# Antibody replacements against a Methanobacterium DUF6884 domain-containing protein

Target sequence: MKSLCIISCGKKKIWDENPEAGPVKAENLYTGSFTRKCIQYAKKSDFDSWCILSAKYGFLFPDEVVQGQYTECFHNKTSNPITLKNLFLQIKFKELDKCEKITILGGNYYTHMMKKLFSEKEVLNPLNGCKGIGHMMKKLNGLIDTASL

Starting antibody Fv, with heavy and light chains each numbered sequentially: VH: EVQLQESGPSLVKPSQTLSLTCSVTGDSSTSDYWSWIRKFPGNKLEYMGYIFRKDDIEYHPSLKSRISITRDTSKNQHYLQLSSVTTEDTATYYCANIARGYWGEGTLVTVSA VL: DIVLTQSPATLSVTPGDSVSLSCRASQSVNRNLHWYQQKSHESPRLLIKYIFTRASGIPSRFSGSGSGTDFTLSINSVETEDFGMYFCQQMLEFPFTFGGGTKLEIK

Backbone model:
């Protein structure tokens, strides 16, 4: 695996909109428009693999099943989100450190986190420099259009 | 090859401090994750705690008041101190680098009057 | 803490038998369930990671299955070198907990 795309944690989960959804694949976990665009970009691009970051479960590949709703949130420390050191263990056990290039889709918080975890790898954020969610969405739409060619 | 070796006293009296050293040899100079795990009589394993990178430490809640995990990078050594021991602390103690899959050979420590 | 319950406590078998070892978690650990082997006077050895994936150098007679809270380690055609203790471990959240173990012994 040479290239990996990591999609940052979304705010809304499927059970916020449909409490009766039951277990879902990780690719359907987050329902917000930003996350859906990130997934669209990841699927259209030539990454060898992509995964989603979960505040409860860490790195989730698209086919991994999540059983139900959870409250863990990286921006709420009292929710006891998964720790940096546990994410580091997942990187080793899932062999994500065998990738040469890491692409992170998200804000500065997640970019900084990925740079700490993948300290010996090239970590790129195509959305770097954006001033907010609206700017990120616009840039992401442009990236998706280019990837289609 | 990375090798981990625990060392320290095999017998400790109740109320004393148990002190163990983990010596690391081989090509693992850049490891970021060091753990202490113990196995009680009866084969129960307990993850006591770890030190991650320079100073990010996590202790098992039941041990938090009496455990200390430290490191000396110049000696390539990691240390466990467990204060106020009782006979219930009798166990085989392992140091480990879980992220790399390396375990020490373990050292039996008996707490007895 | 997430409690892992292993059963049976002891399995007595003849080499060549196939066996299944059970591990049940008190709450979902998703795929964060690992299996270790520990032979007498040895350190634990990682067998299976993330329910299904054999660690490097582990023979194909070892396999894992399950989901969420119920997990199984299978050994197809037990060899004499396989006798010893087997532990499941969750690494979803600290403290990382182990099951009580299953002893695989010669009949």
């Amino acid at each position: 695996m040479k290239s990996l795309c990591i999609i940052s944690c979304g705010k809304k989960k499927i059970w916020d909109e449909n409490p009766e959804a039951g277990p879902v694949k990780a690719e359907n976990l987050y329902t917000g428009s930003f996350t859906r665009k990130c997934i669209q970009y990841a699927k259209k691009s030539d990454f060898d693999s992509w995964c989603i970051l979960s505040a409860k479960y860490g790195f989730l590949f698209p086919d991994e099943v999540v059983q139900g709703q959870y409250t863990e949130c990286f921006h709420n420390k009292t929710s006891n989100p998964i720790t940096l050191k546990n994410l580091f263990l997942q990187i080793k056990f899932k062999e994500l450190d065998k990738c040469e290039k890491i692409t992170i889709l998200g804000g500065n918080y997640y970019t900084h986190m990925m740079k700490k975890l993948f300290s010996e790898k090239e970590v790129l954020n195509p959305l770097n420099g954006c001033k907010g969610i609206g700017h990120m969405m616009k840039k992401l739409n442009g990236l998706i259009d280019t990837a289609s060619l | 090859e990375v090798q981990l070796q625990e060392s320290g006293p095999s017998l400790v009296k109740p109320s004393q401090t148990l002190s163990l050293t983990c010596s690391v040899t081989g090509d693992s100079s850049t490891s970021d994750y060091w753990s202490w795990i113990r196995k009680f009589p009866g084969n129960k394993l307990e993850y006591m705690g770890y030190i991650f990178r320079k100073d990010d430490i996590e202790y098992h809640p039941s041990l938090k008041s009496r455990i200390s995990i430290t490191r000396d990078t110049s000696k390539n050594q990691h240390y466990l101190q467990l204060s106020s021991v009782t006979t219930e602390d009798t166990a085989t103690y392992y140091c480990a680098n879980i992220a790399r899959g390396y375990w020490g050979e373990g050292t039996l420590v008996t707490v007895s009057a | 803490d997430i409690v892992l319950t292993q059963s049976p406590a002891t399995l007595s078998v003849t080499p060549g038998d196939s066996v299944s070892l059970s591990c049940r978690a008190s709450q979902s650990v998703n795929r964060n369930l690992h299996w270790y082997q520990q032979k007498s006077h040895e350190s634990p050895r990682l067998l299976i990671k993330y329910i299904f994936t054999r660690a490097s150098g582990i023979p194909s007679r070892f396999s894992g299955s399950g989901s969420g809270t119920d997990f199984t380690l299978s050994i197809n055609s037990v060899e004499t070198e396989d006798f010893g203790m087997y532990f499941c471990q969750q690494m979803l959240e600290f403290p990382f907990t182990f099951g009580g173990g299953t002893k695989l012994e010669i009949k």

All structures and binding outcomes here are computed from modelled interfaces, not measured.

## Heavy Asp32Arg, Phe52Asp and Asp56His

Problem: Could you say whether these replacements favour binding?

Solution: No, they are predicted to be unfavourable. Heavy Arg32 and Asp52 trade packing on target Phe88 for salt bridges to target Asp97 and Lys92, respectively. Heavy His56 loses the bridge to target Lys85, and the pose shifts. The new charge pairs apparently cannot compensate, so the starting design remains the incumbent.

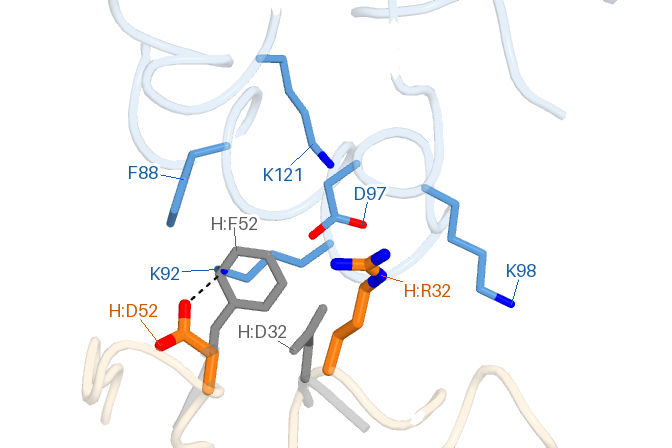
Heavy Asp32Arg and Phe52Asp (old side chains gray, new orange) with target Phe88, Lys92 and Asp97 (blue). Dashes in these pictures mark polar contacts in a single prediction; the text goes by what most predictions agree on, which may be fewer bonds.

## Heavy Tyr33Phe and Ile98Asp, light Met91Ile

Problem: Do these replacements reduce the antibody's hold?

Solution: Yes, the predicted hold is greatly reduced. All three original residues pack against target Leu89, and heavy Ile98 and light Met91 also meet target Phe93. Disturbing this hydrophobic cluster may be costly, but the variant has no reliable pose to confirm it.

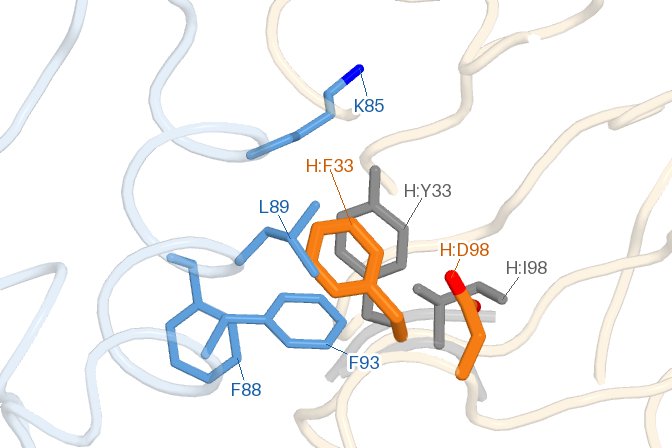
Heavy Tyr33Phe and Ile98Asp with target Leu89 and Phe93.

## Heavy Phe52Leu, light Leu92Tyr

Problem: True or false: this variant binds less tightly than the incumbent.

Solution: False; it is predicted to bind more tightly and becomes the incumbent. Heavy Leu52 keeps hydrophobic contact with target Phe88, while light Tyr92 leaves target Tyr57 but retains the backbone hydrogen bond to target Asn86. The pose shifts, adding salt bridges from heavy Asp32 to target Lys92 and heavy Arg100 to target Asp97, which may explain the gain.

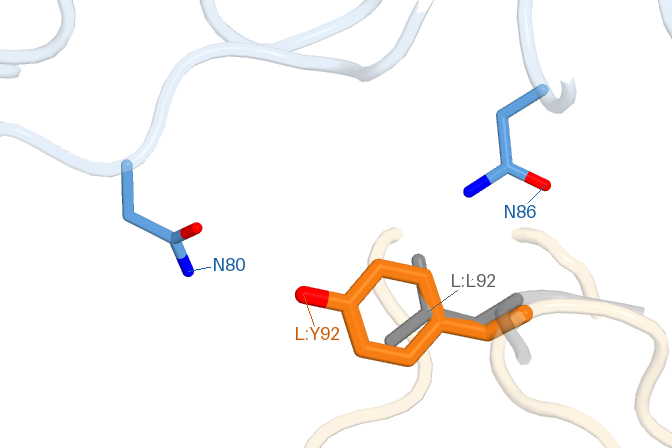
Light Leu92Tyr with target Asn80 and Asn86.

## Heavy Tyr50Lys, light Tyr50Trp

Problem: By your best estimate, does this pair strengthen, weaken or preserve binding?

Solution: It weakens predicted binding sharply. In the incumbent, heavy Tyr50 grazes target Lys85, and light Tyr50 lies against target Gln90, Phe93 and Lys94. Repulsion between lysines or crowding by tryptophan could be responsible, though the variant's placement is uncertain.

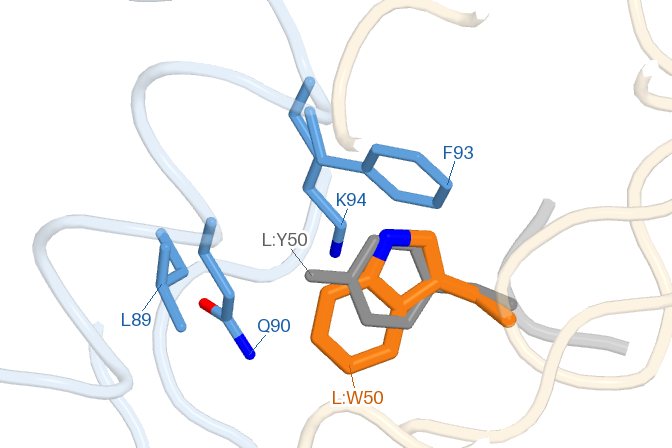
Light Tyr50Trp with target Gln90, Phe93 and Lys94.

## Heavy Asp32Asn and Tyr33Leu

Problem: Would swapping the incumbent for this variant improve our hit?

Solution: Yes, it is a predicted improvement, and both replacements carry forward. Neutral heavy Asn32 gives up the salt bridge to target Lys92, whose backbone gains a hydrogen bond from heavy Arg100. Heavy Leu33 keeps the contact with target Leu89. A smaller aliphatic side chain may fit better there, but neither replacement is tested alone.

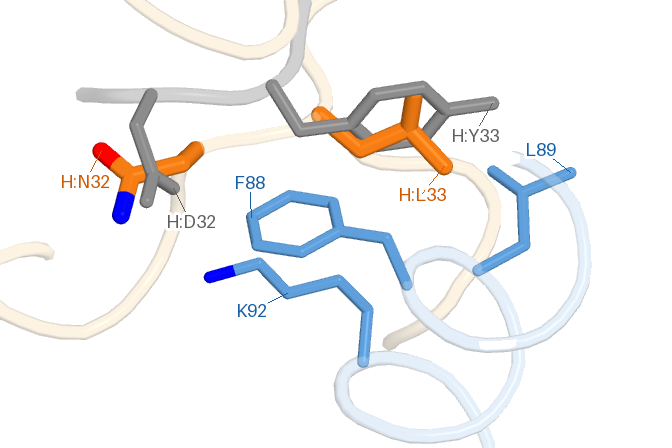
Heavy Asp32Asn and Tyr33Leu with target Phe88, Leu89 and Lys92.

## Heavy Ala99Ile and Arg100Asn

Problem: May I ask whether this is a favourable change?

Solution: No, it is modelled as strongly unfavourable. Heavy Ile99 adds target Leu89 to alanine's contacts with target Lys92 and Phe93. However, short, neutral heavy Asn100 loses both the bridge to target Asp97 and the hydrogen bond to target Lys92. Those losses may outweigh the extra packing.

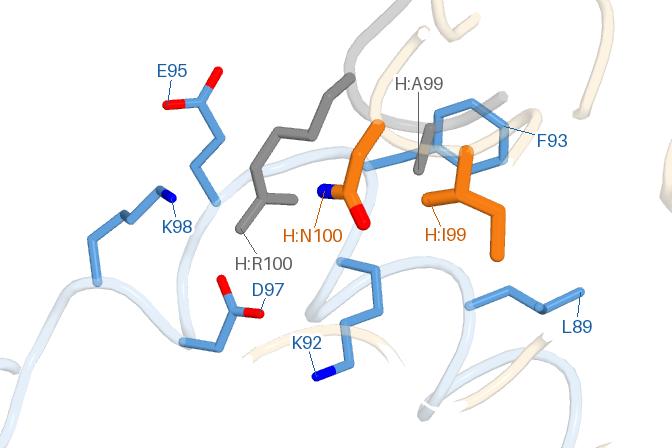
Heavy Ala99Ile and Arg100Asn with target Leu89, Lys92, Phe93 and Asp97.

## Heavy Asp56Asn and Ala99Val

Problem: Does this pair loosen the hold on the target?

Solution: Yes, the computed hold is much weaker. Heavy Asn56 lacks the charge that pairs with target Lys85 and makes no stable contact. Heavy Val99 meets target Lys92 and Phe93 just as alanine does. The missing salt bridge is a plausible cause, although valine's bulk may contribute.

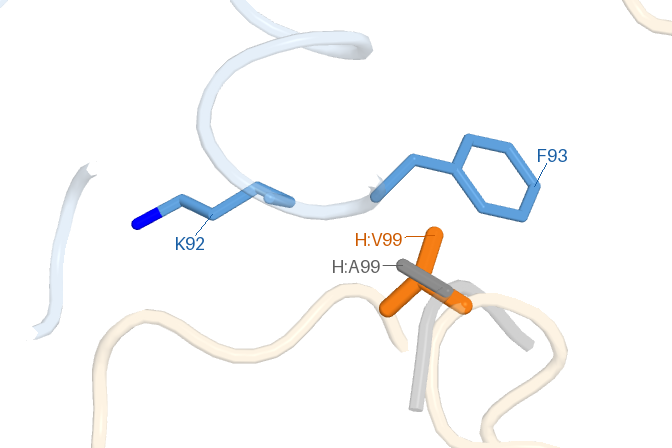
Heavy Ala99Val with target Lys92 and Phe93.

## Heavy Leu33Pro, light Asn30Asp

Problem: True or false: these replacements make binding less tight.

Solution: True, predicted binding is far weaker. The pose shifts, heavy Pro33 loses the packing against target Leu89, and light Asp30 loses the hydrogen bond to the backbone of target Lys56. Proline may distort its loop, and aspartate lacks asparagine's side-chain hydrogen-bond donor.

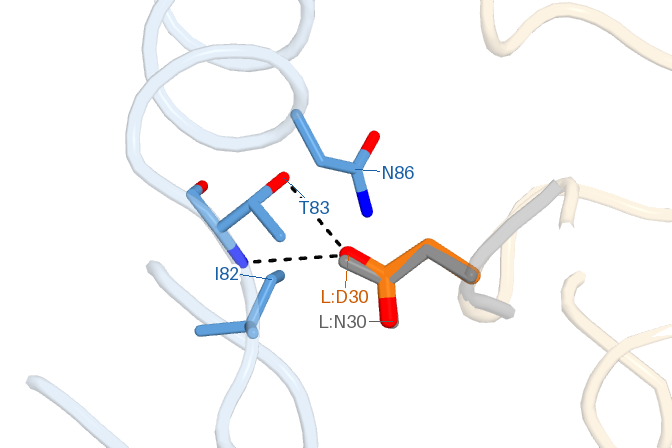
Light Asn30Asp with target Ile82, Thr83 and Asn86.

## Heavy Thr30Tyr, Asp56Trp and Arg100Asn

Problem: Would you estimate that this variant strengthens, weakens or preserves binding?

Solution: It weakens binding, by this prediction. Heavy Tyr30 gains a glancing contact with target Lys98, and heavy Trp56 rests on target Leu84, Lys85 and Phe88. The bridges from heavy Asp56 to target Lys85 and heavy Arg100 to target Asp97 disappear, as does heavy Tyr50's hydrogen bond to that lysine. Aromatic packing seems an incomplete substitute.

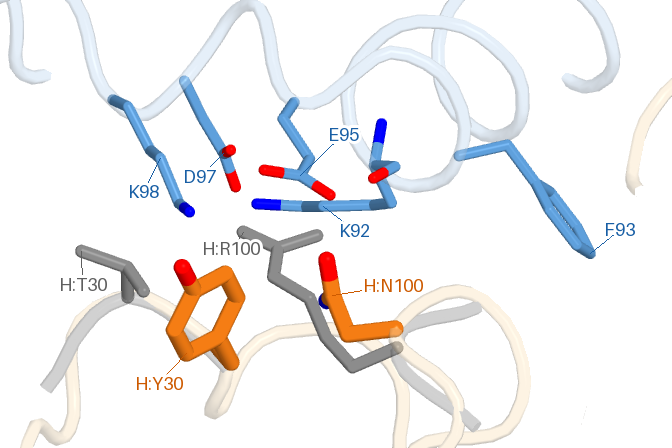
Heavy Arg100Asn and Thr30Tyr with target Lys92, Asp97 and Lys98.

## Heavy Ala99Trp, light Arg31Thr

Problem: Would adopting this variant improve on the incumbent?

Solution: No, it is a large predicted setback. In a different pose, heavy Trp99 leaves target Lys92 and engages target Phe93 and Lys94. Light Thr31 still meets target Tyr57 but loses arginine's hydrogen bond to the backbone of target Val65. Tryptophan may be too large for the incumbent's arrangement.

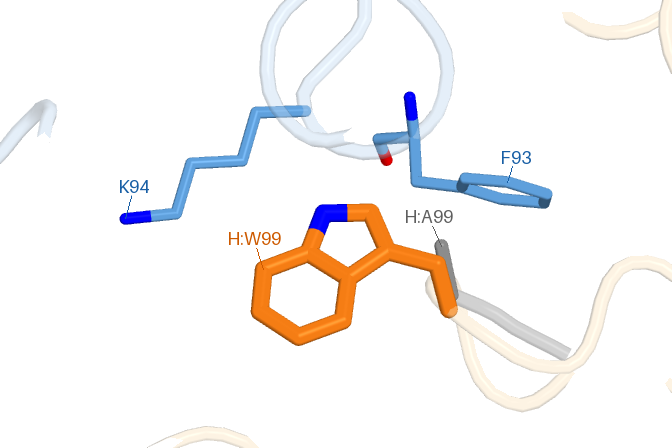
Heavy Ala99Trp with target Phe93 and Lys94.

## Heavy Leu52Tyr, light Asn30Leu

Problem: Is this pair favourable for binding?

Solution: No, the prediction is unfavourable. As the pose shifts, heavy Tyr52 exchanges target Lys85 and Phe88 for target Lys92 and Asp97, and heavy Tyr50 and Asp56 lose their bonds to target Lys85. Nonpolar light Leu30 touches target Lys56 and Tyr57 without asparagine's hydrogen bond. The new contacts apparently do not repay these losses.

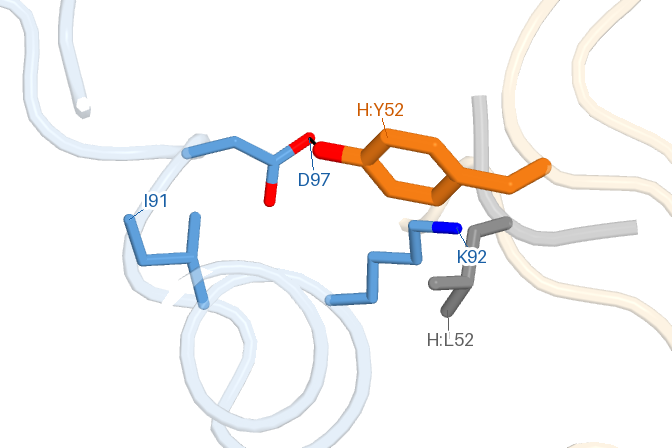
Heavy Leu52Tyr with target Ile91, Lys92 and Asp97.

## Heavy Arg53Ser, light Asn32Met and Tyr50Asn

Problem: If I may ask, do these replacements reduce the hold?

Solution: Yes, the expected hold drops steeply. In the incumbent, heavy Arg53 contacts target Phe88 and the backbone of target Lys116, light Asn32 brushes target Asn86 and Leu89, and light Tyr50 covers target Gln90 and Phe93. Shortening the arginine and tyrosine probably sacrifices packing, but no dependable pose emerges.

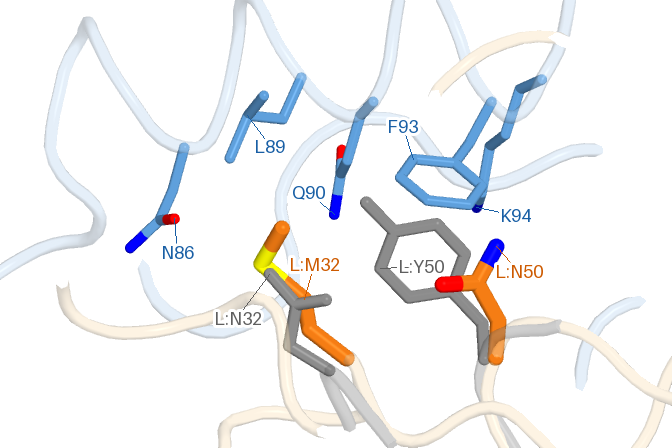
Light Tyr50Asn and Asn32Met, laid onto the incumbent's pose, with target Asn86, Gln90 and Phe93.

## Heavy Glu58Arg, light Asn30Ile and Tyr92Ile

Problem: True or false: this variant binds more weakly than the incumbent.

Solution: True, and by a wide predicted margin. Heavy Arg58 reverses a charge that pairs with target Lys85, and light Ile30 removes the amide facing target Lys56. Light Tyr92 bonds to target Asn86 through its backbone, which isoleucine could also do. The variant cannot be placed reliably, so the cause stays uncertain.

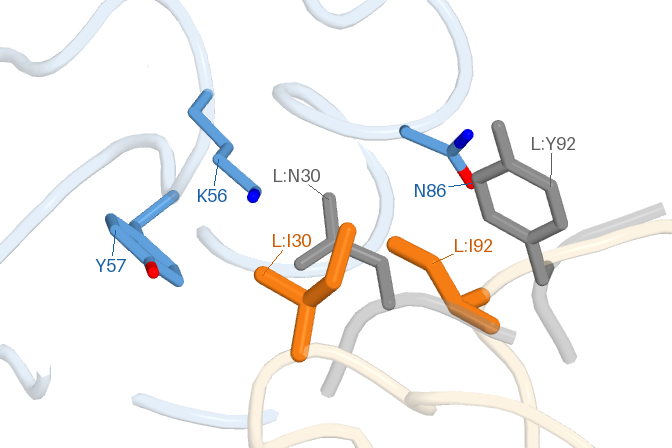
Light Asn30Ile and Tyr92Ile with target Lys56, Tyr57 and Asn86.

## Heavy Asn32Asp and Ile98Glu, light Ile51Val

Problem: What is your estimate: is binding strengthened, weakened or preserved?

Solution: Strengthened, by this prediction, and all three replacements are kept. Heavy Asp32 regains its bridge to target Lys92, despite sitting near the like charge of target Asp97, while heavy Arg100 loses its hydrogen bond to that lysine. Light Asn30 and Tyr50 gain packing on target Tyr57 and Lys94, respectively. Like their predecessors, heavy Glu98 only skims target Phe93 and light Val51 makes no lasting contact, so contacts leave their roles unexplained.

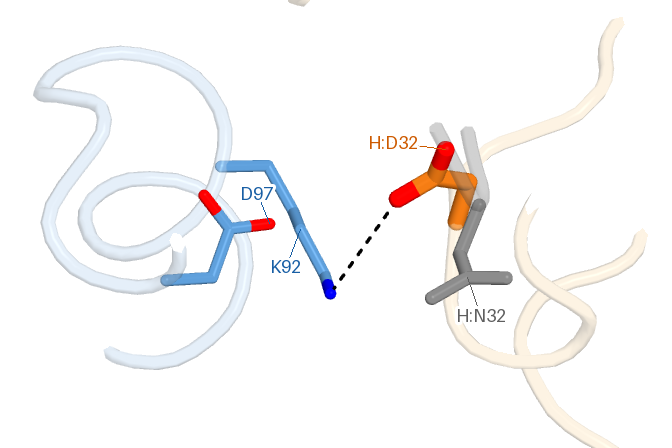
Heavy Asn32Asp with target Lys92 and Asp97.

## The resulting design

This last variant is the overall best, with far better predicted binding than the start and a confidently modelled interface. It carries heavy Tyr33Leu, Phe52Leu and Ile98Glu, plus light Ile51Val and Leu92Tyr.

Final sequence: VH: EVQLQESGPSLVKPSQTLSLTCSVTGDSSTSDLWSWIRKFPGNKLEYMGYILRKDDIEYHPSLKSRISITRDTSKNQHYLQLSSVTTEDTATYYCANEARGYWGEGTLVTVSA VL: DIVLTQSPATLSVTPGDSVSLSCRASQSVNRNLHWYQQKSHESPRLLIKYVFTRASGIPSRFSGSGSGTDFTLSINSVETEDFGMYFCQQMYEFPFTFGGGTKLEIK

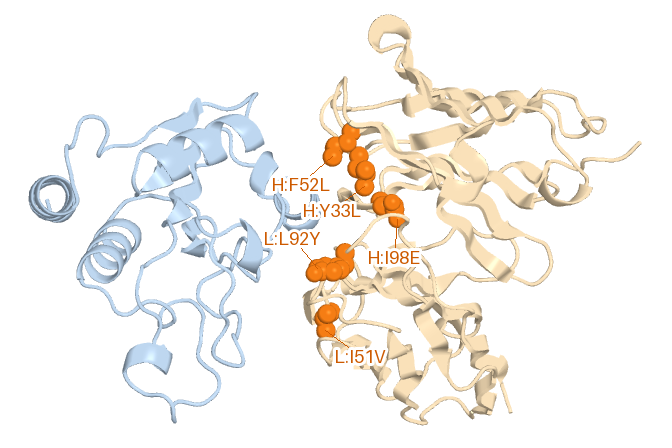
The final complex, with the target pale blue, the antibody pale orange and side chains differing from the start as orange spheres.

## What does this target want from a binder?

The predictions favour hydrophobic cover for target Phe88, Leu89 and Phe93, supplied by leucines at heavy 33 and 52, a small heavy Ala99, and light Tyr50 and Met91. Around that patch they favour complementary charges: heavy Asp56 for target Lys85, heavy Arg100 for target Asp97, and the unvaried light Lys49 for target Glu95. Light Asn30 and Arg31 provide hydrogen bonds to the target backbone. Heavy 32 accepts aspartate or asparagine, and heavy 98 need not be hydrophobic.

Because replacements always come in groups, individual preferences remain inferences. Still, the predictions argue against enlarging heavy 99, placing proline at heavy 33, putting aspartate or tyrosine at heavy 52, replacing light Tyr50, or removing the charged partners of target Lys85 and Asp97.